# Designing an antibody against Mu-like prophage protein gp16

The target is Mu-like prophage protein gp16 from Enterobacterales: MRRNLIRLVHTGKTRLGWDDETYRDVLARQTGKRSAGDCSDTELEKMVLYMRTQGFAPSSHGRRPRVATRASGDVGQD

The starting antibody Fv, whose residues are marked HC (heavy chain) or LC (light chain) and numbered sequentially along each chain, is: VH: QVHLQQSGAELLRPGTSVKMSCKASGYLGDFDLLGWTKQRPGHGLEWIGDIILITDKVNYNEKFKGKATLTADKSSSTAYMQFSSLTSEDSAIYYCARGSLLLSDGDDGDYWGQGTSVTVSS VL: DIILTQDELSNPVTSGESVSISCRSSKSIKDEDGDYQLNWFLQRPGQSPQLLIYLASDRASGVSDRFSGSGSGTDFTLEISRVKAEDVGVYYCQQDDDLPLTFGGGTKLEIK

Every structure and binding outcome here is a computational prediction rather than a measurement.

## LC CDR2 beside target Arg3 and Arg7

LC Leu55 rests against the target's Arg3 and Arg7. Does phenylalanine in its place undermine what the starting sequence does well? Yes, predicted binding falls, and no reliable pose emerges. The ring may be too bulky here. The start remains the parent sequence, on which the next design is built.

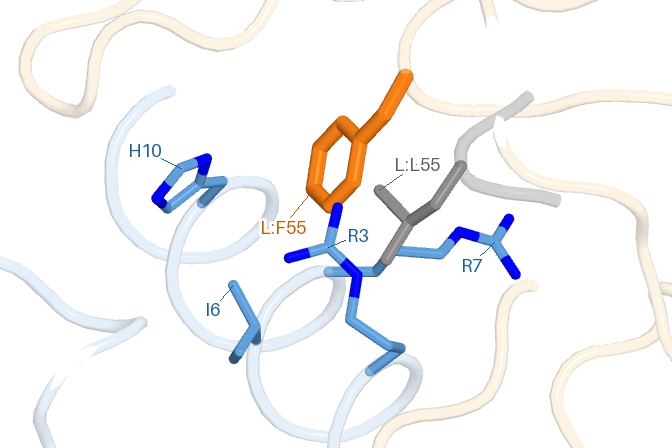
Phenylalanine (orange) replaces LC Leu55 (gray) beside target Arg3, Ile6, Arg7 and His10 (blue). Here and below, any dashes link polar atoms that lie close in one sampled model; the discussion ignores those that don't recur across predictions.

HC Lys57 grazes target Arg15, while LC Tyr54 lies against target Arg3, Asn4 and Arg7. With tyrosine in place of HC Lys57, leucine in place of LC Tyr54 and tyrosine in place of LC Leu55, does the binder attach better? No, it is predicted to attach less well. Without a dependable pose, contacts cannot tell us why.

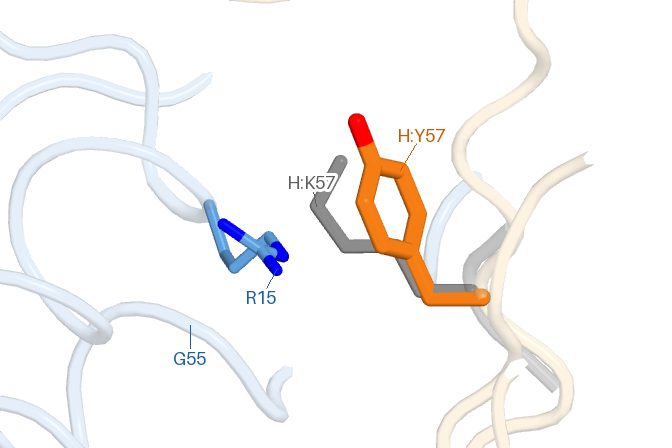
Tyrosine replaces HC Lys57, overlaid on the parent pose near target Arg15 and Gly55.

True or false: tryptophan in place of HC Asn59, which brushes target Arg15, together with tyrosine in place of LC Leu55, costs binding? True, predicted binding drops, and the pose is uncertain. Every design so far puts a ring at LC position 55, suggesting that leucine fits better, though only phenylalanine is tested alone.

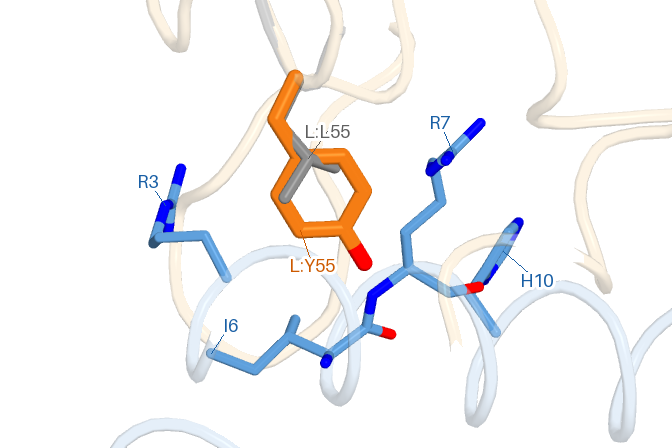
Tyrosine replaces LC Leu55, overlaid on the parent pose near target Arg3, Ile6, Arg7 and His10.

## LC CDR1 and the surrounding loops

LC Asp35 forms a salt bridge with target Arg3. What comes of phenylalanine in its place? A large predicted improvement, and this design becomes the parent sequence. The ring settles against target Arg3, Ile6 and Gly37. Covering that partly nonpolar patch is probably worth more than the charge pair.

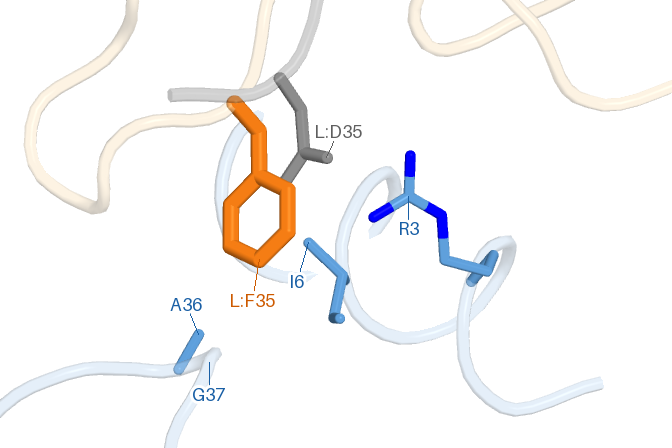
Phenylalanine replaces LC Asp35 beside target Arg3, Ile6, Ala36 and Gly37.

HC Leu101 touches target Thr11, and LC Asp31 touches target His10. Is phenylalanine in place of the leucine, with tyrosine in place of the aspartate, predicted to be an improvement? No, a long step backward. HC Phe101 meets target Leu8 and Thr11 and makes a backbone hydrogen bond to Arg52, but LC Tyr31 finds no stable partner. Elsewhere, contacts change, including HC losses at target Leu16, Glu45 and Gly55. Either ring might be disturbing the fit.

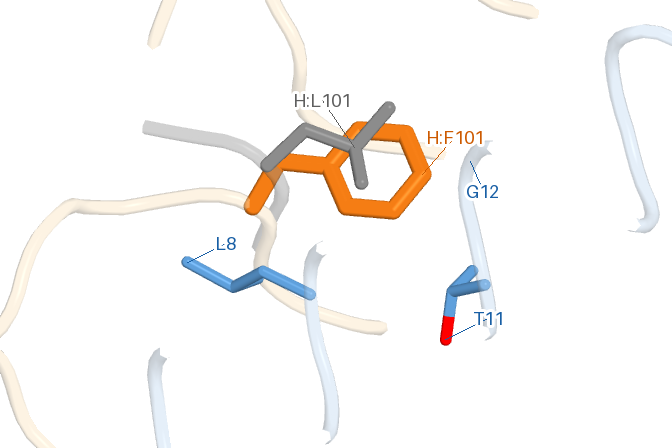
Phenylalanine replaces HC Leu101 beside target Leu8, Thr11 and Gly12.

HC Asn59 now hydrogen-bonds to the backbone of target Arg15, and LC Asp58 pairs with the charge of target Arg3. Does serine in place of the asparagine, with tyrosine in place of the aspartate, undermine the parent sequence? Yes, modelled binding falls sharply. HC Ser59 hardly reaches Arg15, LC Tyr58 touches Arg3 without a salt bridge, and some packing elsewhere disappears. Either lost polar interaction could be responsible.

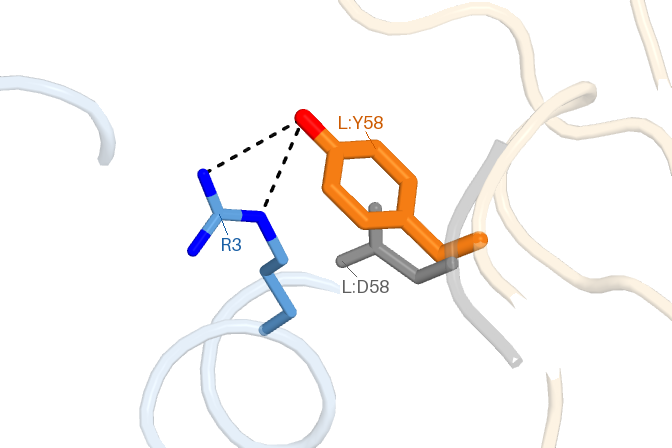
Tyrosine replaces LC Asp58 beside target Arg3.

LC Asp33 forms a salt bridge with target Arg24, hydrogen-bonds to Tyr23 and the Ala36 backbone, and touches Ser35. HC Leu33 and, faintly, LC Leu101 contact target Arg15. Does the binder attach better with glutamine in place of HC Leu33 and tyrosines in place of LC Asp33 and LC Leu101? No, it is predicted to attach far less well. It adopts a different pose, with LC Tyr33 against target Leu5, Leu8, Glu45 and Arg52, and the other two new residues against Arg3. Losing the aspartate's network may release the original arrangement.

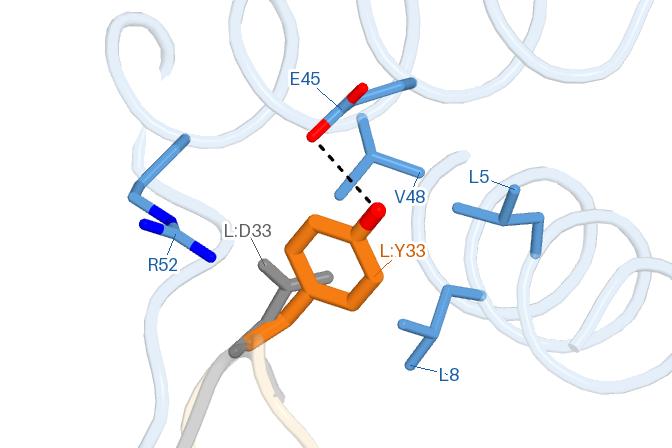
Tyrosine replaces LC Asp33 near target Leu5, Leu8, Glu45 and Arg52, with the parent overlaid on the new pose.

True or false: tryptophan in place of LC Asp33, with no other substitution, costs binding? True, the predicted loss is large, and no convincing pose remains. This isolates the position: a bulky neutral ring probably cannot stand in for a small carboxylate among hydrogen-bond donors.

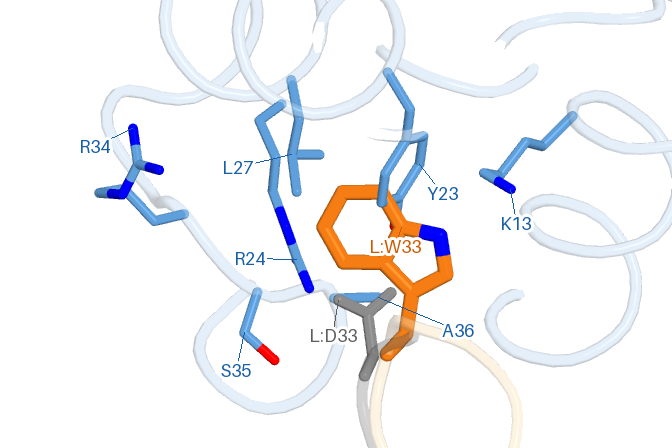
Tryptophan replaces LC Asp33, overlaid on the parent pose near target Tyr23, Arg24, Ser35 and Ala36.

## The CDR3 loops

LC Asp98 has no lasting contact with the target. What does asparagine in its place do? It brings no meaningful shift in predicted binding. HC Leu102 picks up target Arg52, but the asparagine also lacks a partner, so the charge here probably matters little. The substitution is not kept.

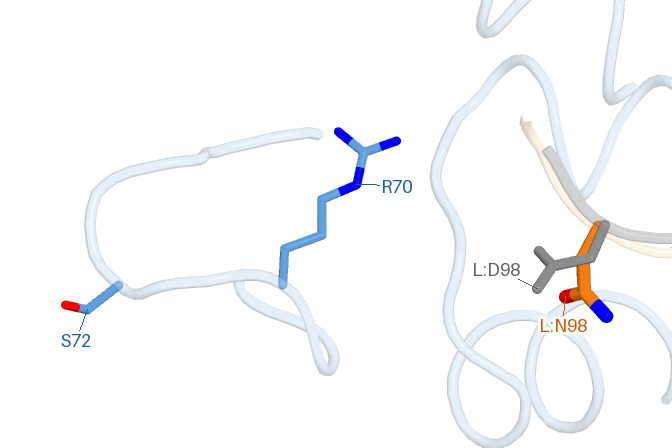
Asparagine replaces LC Asp98, shown with target Arg70 and Ser72.

HC Leu101 contacts target Thr11, and HC Leu103 contacts target Leu5 and Glu45. Are prolines in place of both predicted to be an improvement? Yes, and both join the parent sequence. The pose shifts: HC Pro103 lies against target Met1 and Leu5, while HC Pro101 only skims Leu8 and Arg52. Among other gains, HC Asp32 forms a salt bridge with target Arg52. The prolines may stiffen the loop in a useful shape, though neither can be credited alone.

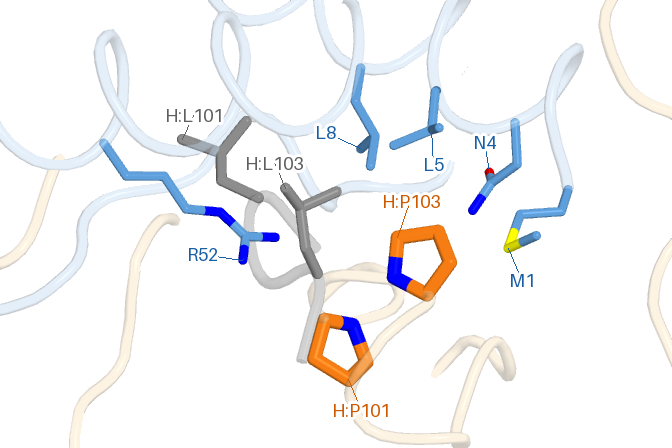
Prolines replace HC Leu101 and HC Leu103 near target Met1, Leu5, Leu8 and Arg52, with the parent overlaid on the new pose.

## LC CDR1 at target Tyr23 and Arg24

HC Thr55 touches target Gly55 and Phe56, HC Asp110 now has no regular partner, and LC Asp33 holds its polar network. Do isoleucine, tyrosine and glutamate in their respective places undermine the parent sequence? Yes, predicted binding suffers badly, with no trustworthy pose. Glutamate keeps the charge but may be too long, although either HC substitution could also be responsible.

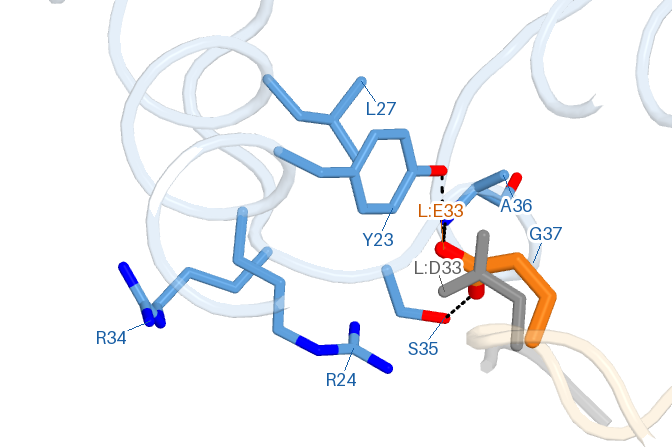
Glutamate replaces LC Asp33 beside target Tyr23, Arg24, Ser35 and Ala36.

Does the binder attach better with methionine in place of HC Lys57, now against target Leu16, and threonine in place of LC Asp33? No, computed binding is much weaker and the pose is unresolved. Threonine cannot form the salt bridge with target Arg24, a plausible cause, though methionine's share is unknown.

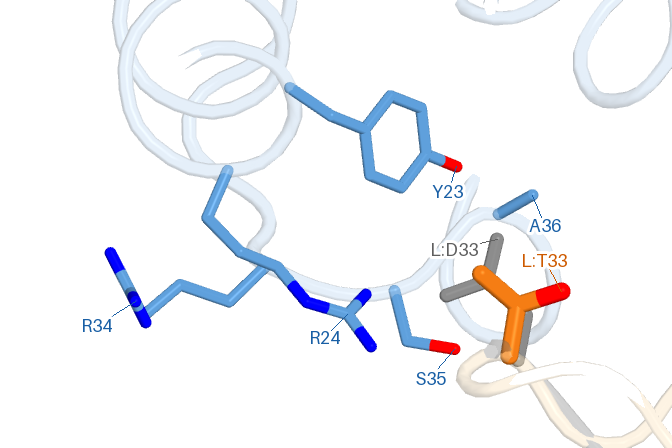
Threonine replaces LC Asp33, overlaid on the parent pose near target Tyr23, Arg24, Ser35 and Ala36.

LC Glu32 hydrogen-bonds to target His10 and lies along Lys13, Tyr23 and Arg24. LC Gln37 touches that same histidine, and LC Asp97 makes a backbone hydrogen bond to it. True or false: isoleucine, tyrosine and leucine in their respective places cost binding? False, predicted binding rises, and all three enter the parent sequence.

In a shifted pose, LC Ile32 meets target Asp20, Tyr23 and Arg24, while LC Tyr37 and LC Leu97 preserve their positions' His10 contacts. HC Asp30 takes over the salt bridge with target Arg52, and HC Asn59 loses its hydrogen bond to target Arg15. Removing a negative charge near target Asp20 may help, but no substitution is isolated.

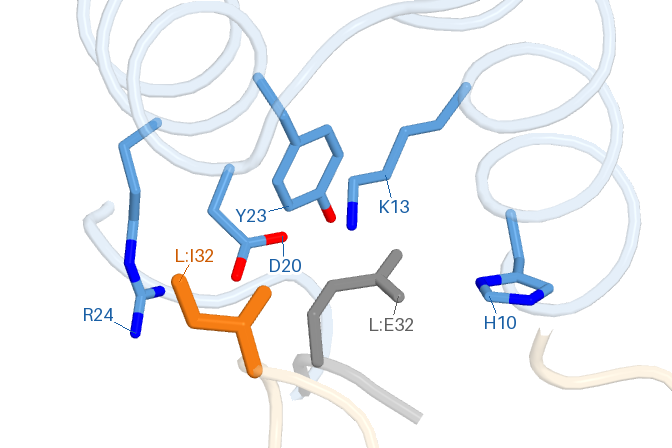
Isoleucine replaces LC Glu32 beside target His10, Lys13, Asp20, Tyr23 and Arg24.

What follows from leucine in place of LC Asp33, still paired with target Arg24, and tyrosine in place of LC Leu99, which leans on target Arg15? A large reduction in predicted binding. The antibody sits differently, with LC Leu33 at target Arg52 and Pro58, and LC Tyr99 at target Met1 and Arg3. Leucine resembles aspartate in shape, which suggests that shape alone is not enough here.

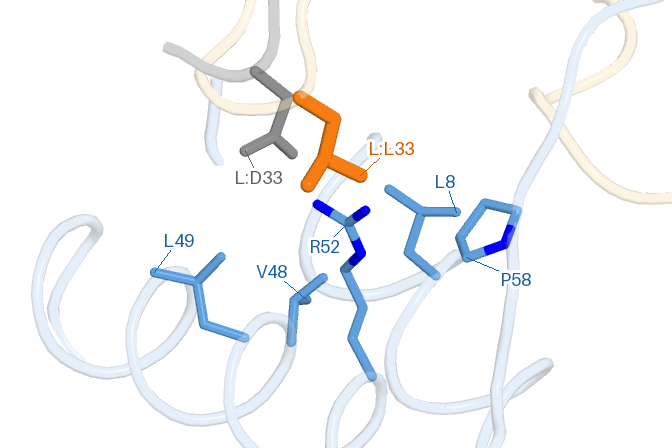
Leucine replaces LC Asp33 near target Leu8, Arg52 and Pro58, with the parent overlaid on the new pose.

Is threonine in place of LC Asp33, with leucine in place of LC Tyr37 against target His10, predicted to be an improvement? No, a major step backward, without a credible pose. Threonine fares poorly alongside two different substitutions, which points toward the missing aspartate without clearing the leucine.

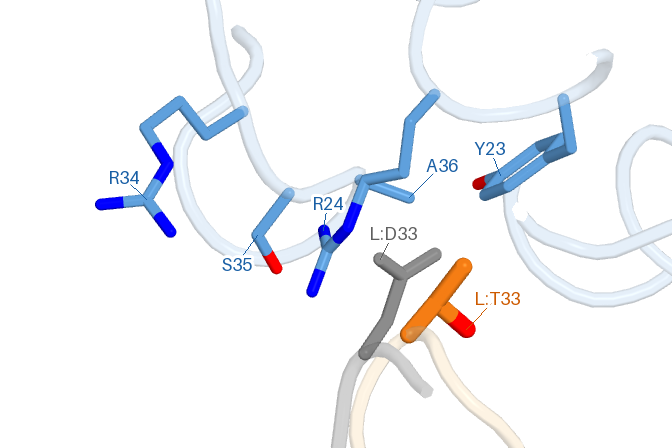
Threonine replaces LC Asp33, overlaid on the parent pose near target Tyr23, Arg24, Arg34 and Ala36.

## The interface as a whole

The best design carries HC Pro101, HC Pro103, LC Ile32, LC Phe35, LC Tyr37 and LC Leu97, and is predicted to bind far better than the start: VH: QVHLQQSGAELLRPGTSVKMSCKASGYLGDFDLLGWTKQRPGHGLEWIGDIILITDKVNYNEKFKGKATLTADKSSSTAYMQFSSLTSEDSAIYYCARGSPLPSDGDDGDYWGQGTSVTVSS VL: DIILTQDELSNPVTSGESVSISCRSSKSIKDIDGFYYLNWFLQRPGQSPQLLIYLASDRASGVSDRFSGSGSGTDFTLEISRVKAEDVGVYYCQQDLDLPLTFGGGTKLEIK

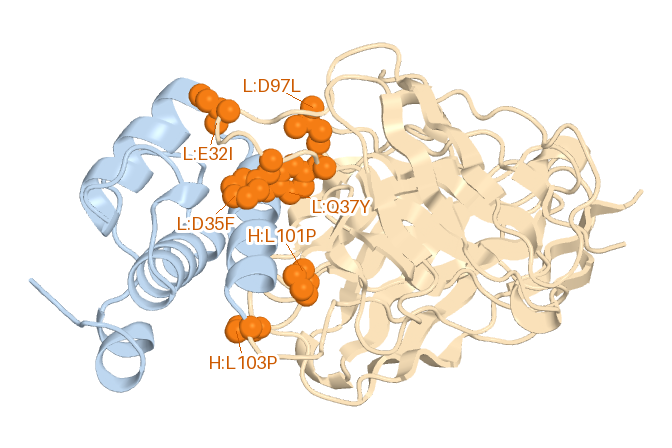
The final complex shows the target in pale blue and the binder in pale orange, with substituted side chains as orange spheres.

So what does this target want? The predictions favor a short carboxylate, LC Asp33, facing target Tyr23, Arg24 and the Ala36 backbone. Nearby they favor an aromatic ring, LC Phe35, over target Ile6 and Gly37, the only gain traced to a single substitution. They favor the two HC prolines as a pair near the target's N-terminus, and LC Ile32, LC Tyr37 and LC Leu97 as an uncharged set around target His10 and Asp20.

The favored interface also keeps acids opposite the target's arginines: LC Asp58 at Arg3, HC Asp50 at Arg15 and HC Asp30 at Arg52. Nonpolar packing comes from HC Phe31 at target Leu16 and Met51, and HC Ile54 at target Phe56. None of these binder positions is tested alone.

The predictions argue against rings at LC position 55 and, less certainly, against giving up the charge of LC Asp58. Above all, they argue against replacing LC Asp33: every design without it is predicted to bind far worse than its parent sequence.